# Designing a minibinder for an Actinokineospora protein

The target is a bacterial SCP orthologue domain-containing protein from Actinokineospora.

Target sequence: MSAQAISLPLPTASELVAALHDHLARFAHVVAQPSSISVVTAQEYPVRVRLRGGTLAQTCAELLTWFESIEDGKTLVRRSPDGGTLILELRGHTADDVRVIVNGGLQWSLGWFPSLRAGQSTALGSALLSALAADPWEPDTTFPAAVINLSATGGDGR

Starting binder: QSFRFDDAERRLLRAEFVRALGVDPDRLAAESSNSRAEFDGEQYPSVRLRVTITFDGGDYDFYMYAMRNDDGEPFLEFDFPLDAFEVLAELIRR

Backbone model:
């Protein structure tokens, strides 16, 4: 963004909070309850919604509920630049033109999307998203990524 | 590495905080620290401000992270746990 003044005022974070809260109230019977909401200044998509998730199937199921509430929604899967995180993401806007990113992250596993390289993203079609949400088999999640023996993984063979 | 803001940058970030939330951050019970913030799936060095809202007998925390974009310019992320988000929305509605 140049140093030039913007011709129209940007929404304040308070205005964005109110607008998203109205969206949540409107779609309370549809959308999965998020874990958190972020508002970021100077971004094309200033509102971010973090899903609760926990597994690939759960994250996909939650993303689908939000997809039903978001206009012009596009879904994708991406791998973080360091390669350690798989991110499922929906971009779009509310009826009041609040641009929103809804996403959930998981520890990356080679068994998921094996051709997805670090820093790469690819479109996630609705049929695949629905299939992943419905899959009764899930990858082993006995040890969440943040808890997988980080205290014990300092270079040992555990 | 050193992730700091000079006086002009701190004034800009304070002004952006006031514009964004309608509240002067110097009036809030807050602690700042160097931290890391997740933005678009990546961790960034940041300065974090923890903000506490007192509402209806409860305390609710949310966080502000000051970061730099690709051009090195400061920007803010406000991170609201869901309970803090609901309280803030209720206060705004009034």
């Amino acid at each position: 963004m140049s140093a030039q003044a913007i011709s129209l005022p940007l929404p304040t974070a308070s205005e964005l909070v109110a607008a998203l809260h109205d969206h949540l109230a409107r779609f309370a019977h549809v959308v999965a309850q998020p874990s958190s909401i972020s508002v970021v200044t100077a971004q094309e998509y200033p509102v971010r919604v973090r899903l609760r998730g926990g597994t690939l199937a759960q994250t996909c199921a939650e993303l689908l509920t939000w997809f039903e509430s978001i206009e012009d929604g596009k879904t994708l899967v991406r791998r973080s630049p360091d390669g350690g995180t798989l991110i499922l993401e929906l971009r779009g806007h509310t009826a009041d033109d609040v641009r929103v990113i809804v996403n959930g992250g998981l520890q990356w596993s080679l068994g998921w999307f094996p051709s997805l390289r670090a820093g790469q993203s690819t479109a996630l079609g609705s049929a695949l998203l629905s299939a992943l949400a419905a899959d009764p088999w899930e990858p082993d999640t006995t040890f969440p990524a943040a808890v997988i023996n980080l205290s014990a993984t300092g270079g040992d063979g555990r | 590495q050193s992730f700091r803001f000079d006086d002009a940058e701190r004034r800009l970030l304070r002004a952006e905080f006031v514009r964004a939330l309608g509240v002067d951050p110097d009036r809030l019970a807050a602690e700042s620290s160097n931290s890391r913030a997740e933005f678009d799936g990546e961790q960034y060095p940041s300065v974090r401000l923890r903000v506490t809202i007192t509402f209806d007998g409860g305390d609710y925390d949310f966080y502000m992270y000051a970061m730099r974009n690709d051009d090195g310019e400061p920007f803010l992320e406000f991170d609201f746990p869901l309970d803090a988000f609901e309280v803030l929305a209720e206060l705004i509605r009034r």

All structures and binding effects described here are computed predictions, not measurements.

## 1. Tyrosine in place of Phe78

Q: With tyrosine in place of Phe78, in its fourth strand, is the binder predicted to grip the target more tightly than the starting design?

A: No, predicted binding is essentially unchanged. Both rings rest on the target's Ala13, and the backbone hydrogen bond to its Val39 persists. Tyrosine adds packing against Val39, while the binder's Asp79 loses a hydrogen bond to the target's Ser38. The starting design remains the current lead.

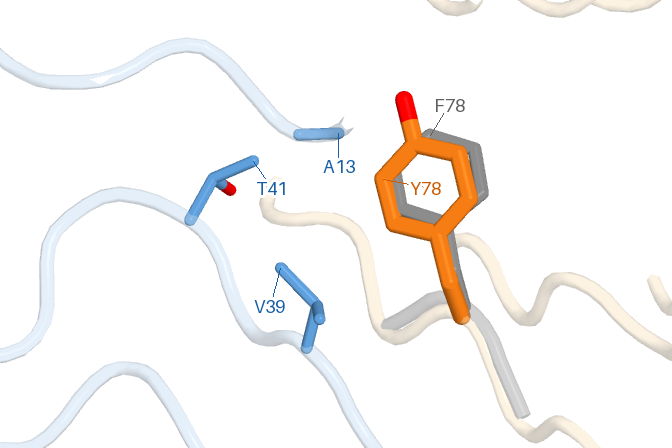
Tyrosine (orange) in place of Phe78 (gray), with the target's Ala13, Val39 and Thr41 in blue. Dashes in these pictures mark polar contacts in a single prediction; the text follows the consensus of the predictions, so the two can differ.

## 2. Glutamine in place of Ala20

Q: True or false: with glutamine in place of Ala20, in the first helix, the binder is predicted to bind less well than the current lead.

A: False; it is predicted to bind better. Alanine packs only against the target's Ala13. Glutamine also reaches the target's Thr12 and Thr41, and its amide hydrogen-bonds to the backbone of Ala13. A longer, neutral polar side chain seems to suit these small neighbors. This candidate becomes the current lead.

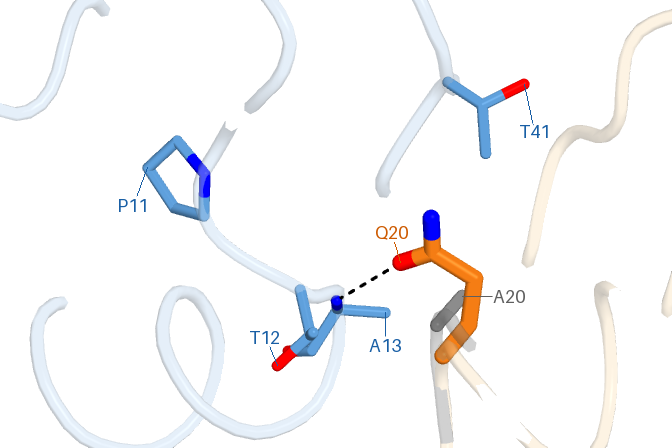
Glutamine in place of Ala20, with the target's Pro11, Thr12, Ala13 and Thr41.

## 3. Lysine in place of Leu76

Q: What does lysine in place of Leu76, in the fourth strand, do to the modelled interaction?

A: It loosens it greatly. Position 76 keeps its backbone hydrogen bonds to the target's Thr41, but the binder's Gln20 loses its packing on Ala13 and Thr41 and its side-chain hydrogen bond. Leucine may support this corner of the interface in a way that charged lysine cannot. Leu76 stays.

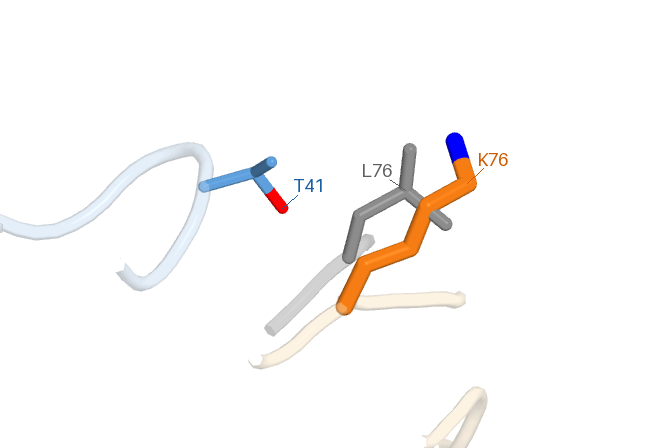
Lysine in place of Leu76, with the target's Thr41.

## 4. Methionine in place of Phe85

Q: Does methionine in place of Phe85, in the second helix, compromise predicted binding?

A: Yes, it does. Phenylalanine lies in a largely hydrophobic patch formed by the target's Val17, Leu20, His21, Leu24 and Ile37. Methionine lets go of Val17 and Leu20, and the binder's Ile92 also leaves Val17. A slim, flexible chain probably fills the space less well than a ring, so Phe85 is retained.

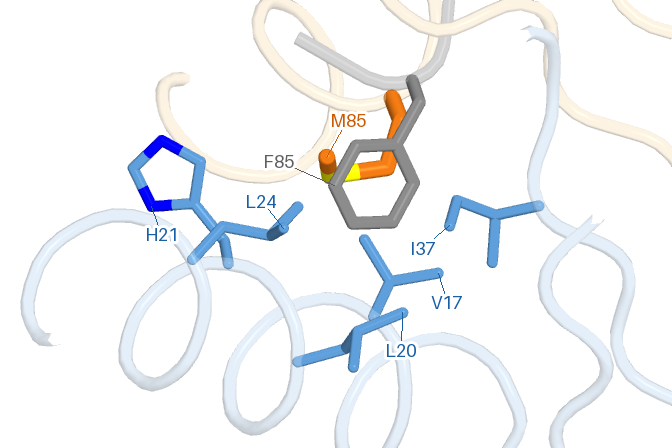
Methionine in place of Phe85, with the target's Val17, Leu20, His21, Leu24 and Ile37.

## 5. Phenylalanine in place of Tyr63

Q: Is binding expected to be tighter with phenylalanine in place of Tyr63, in the third strand?

A: No, it is expected to stay about the same. Neither ring makes lasting contact with the target, so removing the hydroxyl changes nothing there directly. Contacts around the binder's Gln20 and Leu21 rearrange without apparent cost. The current lead stands.

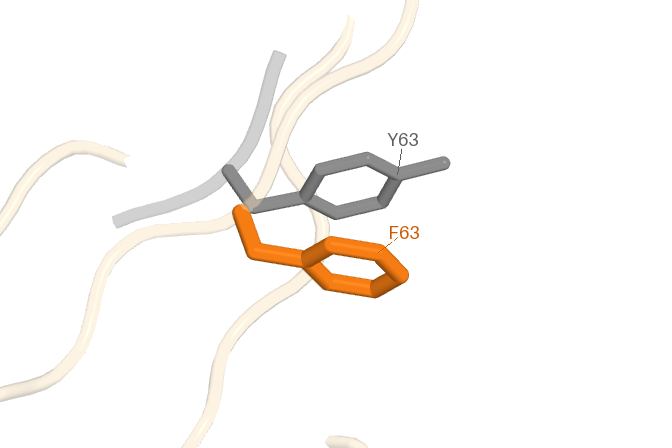
Phenylalanine in place of Tyr63, with no target residue near enough to show.

## 6. Asparagine in place of Phe85

Q: True or false: with asparagine in place of Phe85, predicted binding falls below that of the current lead.

A: True, and by a wide margin. Asparagine hydrogen-bonds to the target's His21 but gives up all of the ring's packing. A small polar group presumably cannot make up for leaving the hydrophobic patch uncovered. The mutation is dropped.

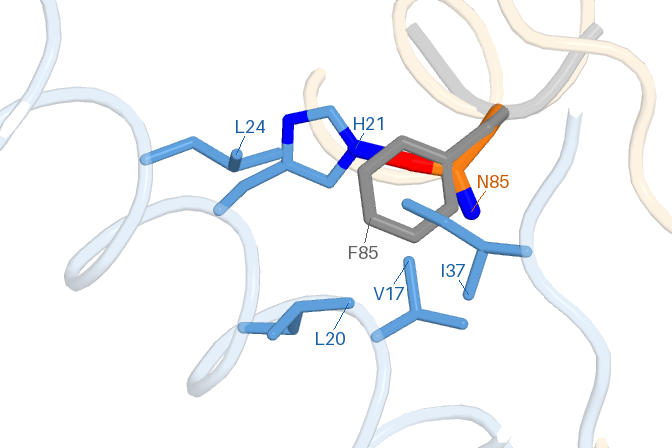
Asparagine in place of Phe85, with the target's Val17, Leu20, His21, Leu24 and Ile37.

## 7. Alanine in place of Glu42

Q: How does alanine in place of Glu42, in the second strand, affect the predicted interaction?

A: It has no notable effect. Glutamate leans on the target's Pro81, whereas alanine has no stable partner on the target. That contact appears to contribute little, but with nothing gained, the current lead keeps Glu42.

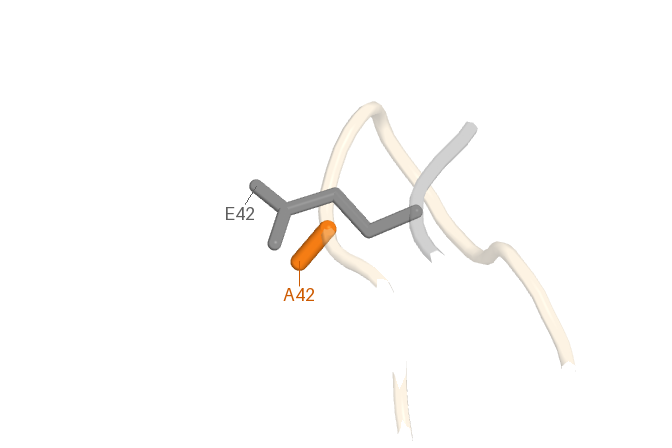
Alanine in place of Glu42, with the old binder overlaid on the new pose and no target residue near enough to show.

## 8. Valine in place of Gln20

Q: Does valine in place of Gln20 compromise binding in the model?

A: Yes, modelled binding suffers. Valine still touches the target's Ala13 but loses Thr12, Thr41 and the side-chain hydrogen bond. The binder shifts on the target, and its Phe78 comes off Ala13. Short, branched and nonpolar, valine seems to lack the reach and bonding ability useful here. Gln20 stays.

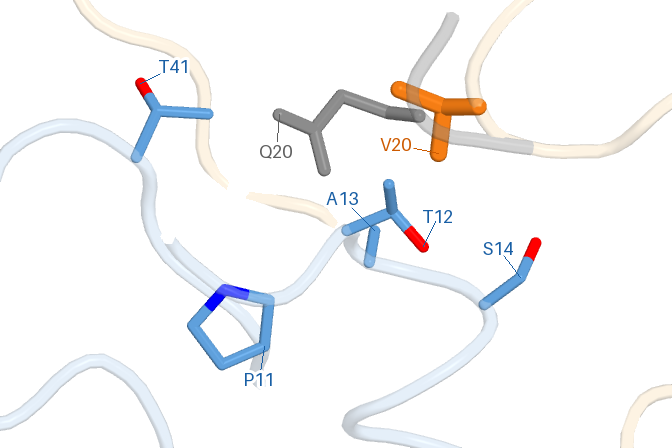
Valine in place of Gln20, with the target's Pro11, Thr12, Ala13, Ser14 and Thr41.

## 9. Histidine in place of Phe78

Q: With histidine in place of Phe78, is the binder predicted to hold on more tightly than the current lead?

A: No, predicted binding is weaker. The backbone still pairs with the target's Val39, but the smaller, more polar ring no longer packs against Ala13. The binder's Leu76 also loses its hydrogen bonds to the target's Thr41, suggesting that this ring helps seat the strand. Phe78 is kept.

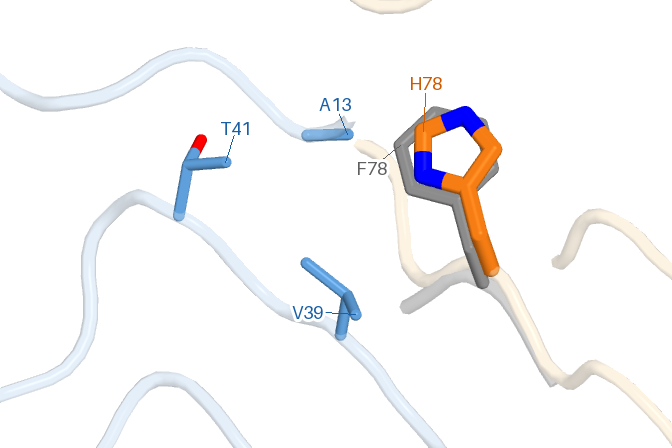
Histidine in place of Phe78, with the target's Ala13, Val39 and Thr41.

## 10. Phenylalanine in place of Leu21

Q: True or false: phenylalanine in place of Leu21, in the first helix, lowers predicted binding.

A: True, the candidate is predicted to bind less well. Leu21 hydrogen-bonds through its backbone to the target's Ser14. Phenylalanine trades that bond for packing on Ala13 and Ser14, and the binder's Gln20 loses touch with the target's Thr41. The bulkier ring may crowd this spot, and the mutation is set aside.

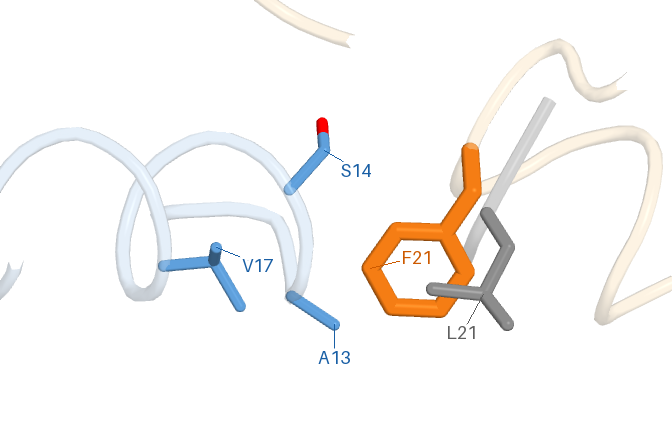
Phenylalanine in place of Leu21, with the target's Ala13, Ser14 and Val17.

## 11. Aspartate in place of Gln20

Q: What does aspartate in place of Gln20 do to the computed interaction?

A: It loosens it. Aspartate only grazes the target's Thr12, Ala13 and Ser14, and glutamine's hydrogen bonds disappear, as does the bond from the binder's Leu21 to Ser14. Like valine, aspartate is shorter than glutamine and has no side-chain donor for a backbone carbonyl, which may explain both results. Gln20 remains.

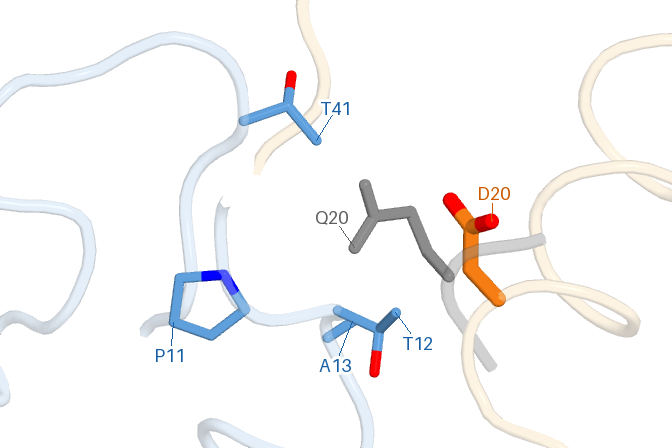
Aspartate in place of Gln20, with the target's Pro11, Thr12, Ala13 and Thr41.

## 12. Tyrosine in place of Phe85

Q: Does tyrosine in place of Phe85 compromise predicted binding?

A: No, predicted binding is intact. Tyrosine covers the same patch, and its hydroxyl adds hydrogen bonds to the target's backbone at Val17 and His21. These bring no clear gain, so the ring's packing appears to be what counts. The current lead is unchanged.

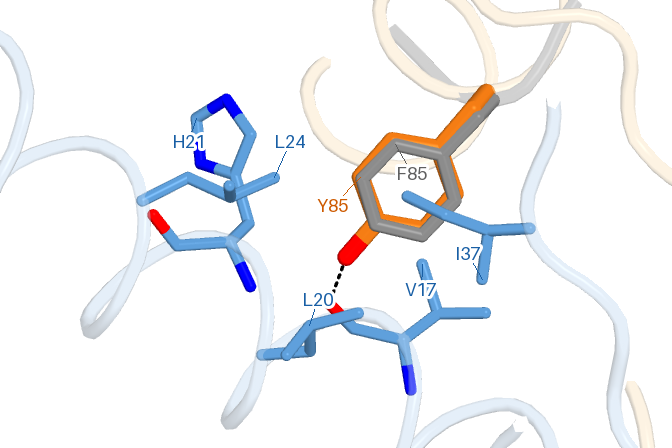
Tyrosine in place of Phe85, with the target's Val17, Leu20, His21, Leu24 and Ile37.

## 13. Glutamate in place of Phe85

Q: Is the binder expected to bind more tightly with glutamate in place of Phe85?

A: No, binding is expected to be far weaker. Glutamate merely brushes the target's His21, and the ring's packing is gone. Along the same helix, the binder's Leu82 and Leu88 find new contacts while its Ala89 and Ile92 lose some. A charged group is probably a poor match for so nonpolar a surface. Phe85 stays.

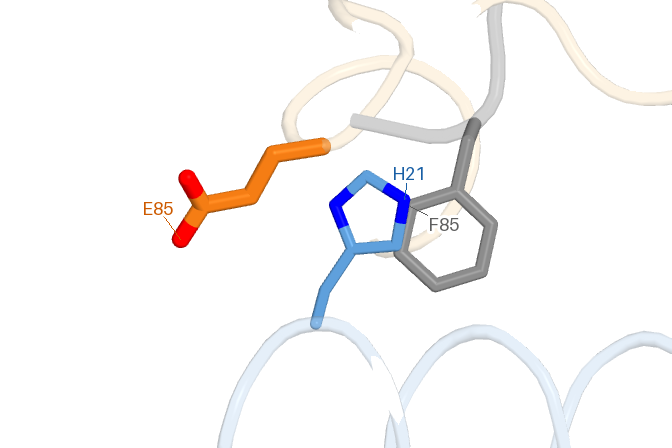
Glutamate in place of Phe85, with the target's His21 and the old binder overlaid on the new pose.

## 14. Methionine in place of Glu77

Q: True or false: with methionine in place of Glu77, in the fourth strand, the binder is predicted to bind less well than the current lead.

A: False; predicted binding improves. Both side chains pack against the target's Val40, so the contacts alone do not explain the gain. Glu77 forms a salt bridge with the target's Arg50 in the starting design but not in the Gln20 design, and a nonpolar chain may suit valine better than an unpaired charge does. This candidate, carrying Gln20 and Met77, becomes the current lead.

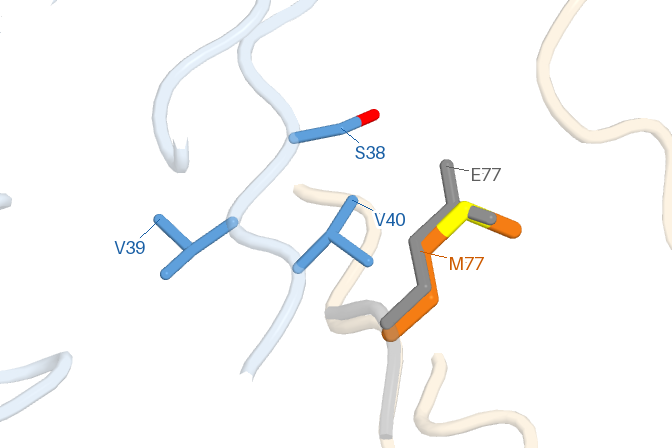
Methionine in place of Glu77, with the target's Ser38, Val39 and Val40.

## 15. Arginine in place of Glu90

Q: What happens to the predicted interaction with arginine in place of Glu90, in the second helix?

A: Nothing notable; it holds. Neither side chain engages the target steadily, which is probably why reversing the charge is tolerated. The mutation is not carried forward.

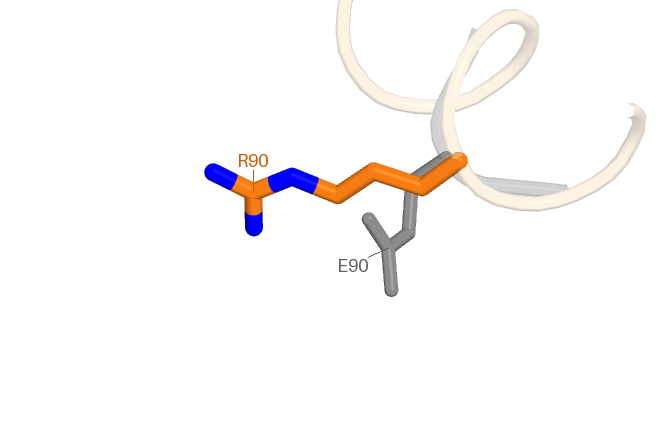
Arginine in place of Glu90, with no target residue near enough to show.

## 16. Glutamate in place of Asp79

Q: Does glutamate in place of Asp79, in the fourth strand, compromise modelled binding?

A: No, it stays much the same. Aspartate hydrogen-bonds to the target's Ser38, while the longer glutamate instead forms a salt bridge with the target's Arg50. The exchange looks roughly even, and Asp79 is retained.

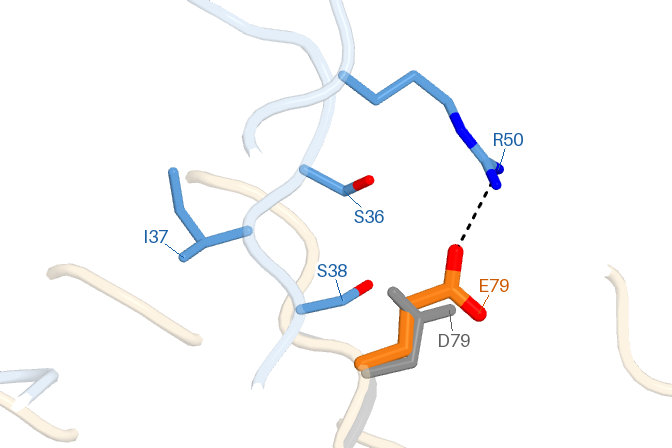
Glutamate in place of Asp79, with the target's Ser36, Ile37, Ser38 and Arg50.

## 17. Tyrosine in place of Phe78

Q: Now that the current lead carries Gln20 and Met77, is tyrosine in place of Phe78 predicted to tighten binding?

A: No, predicted binding is weaker. Tyrosine again packs on the target's Ala13 and Val39, but the binder's Gln20 loses its contact with Thr41 and its backbone bond to Ala13, and its Leu21 releases Ser14. The hydroxyl, tolerated in the starting design, may compete for space with the longer Gln20. Phe78 stays.

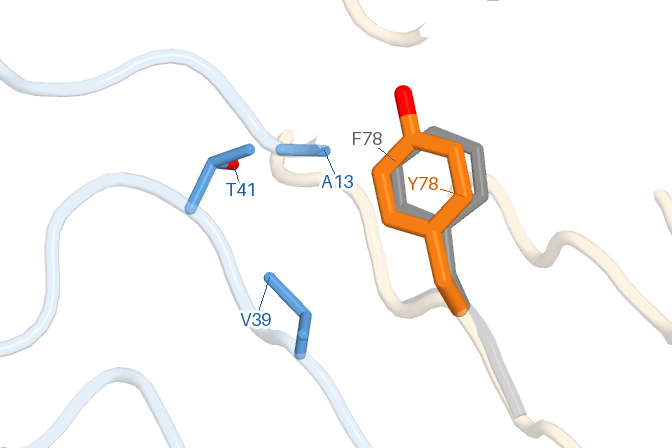
Tyrosine in place of Phe78, with the target's Ala13, Val39 and Thr41.

## What this target wants from a binder

The best design is candidate 14, with glutamine in place of Ala20 and methionine in place of Glu77. Its modelled interface is confident, and it is predicted to bind far better than the starting design.

Final sequence: QSFRFDDAERRLLRAEFVRQLGVDPDRLAAESSNSRAEFDGEQYPSVRLRVTITFDGGDYDFYMYAMRNDDGEPFLMFDFPLDAFEVLAELIRR

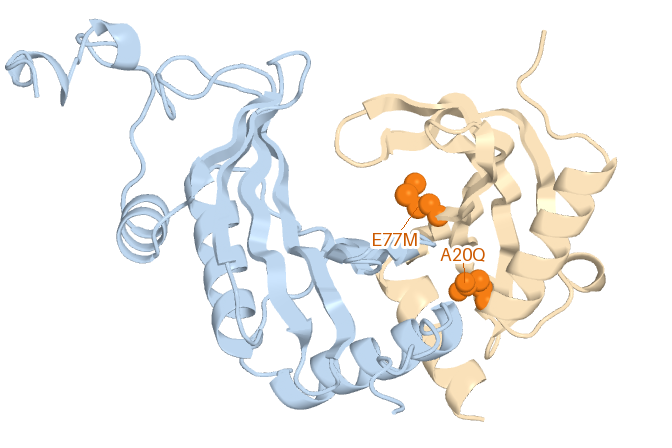
The final complex, with the target in pale blue, the binder in pale orange and the mutated side chains as orange spheres.

The predictions favor a binder whose Leu76, Phe78, Phe80 and Leu82 pair backbone to backbone with the target's strand from Ser35 to Thr41. Along this stretch they favor leucine over lysine at 76, methionine over glutamate at 77, and phenylalanine at 78, while either acidic residue serves at 79.

Binder position 85 needs a large aromatic ring, phenylalanine or tyrosine, on the patch formed by the target's Val17, Leu20, His21, Leu24 and Ile37. At binder position 20, the predictions favor glutamine, long and able to donate a hydrogen bond, beside the target's Thr12, Ala13 and Thr41.

The costliest changes in the models are asparagine or glutamate at 85 and lysine at 76. Also best avoided are methionine at 85, valine or aspartate at 20, phenylalanine at 21, and histidine or tyrosine at 78 in designs carrying Gln20. The mutations tried at 42, 63 and 90 make little predicted difference.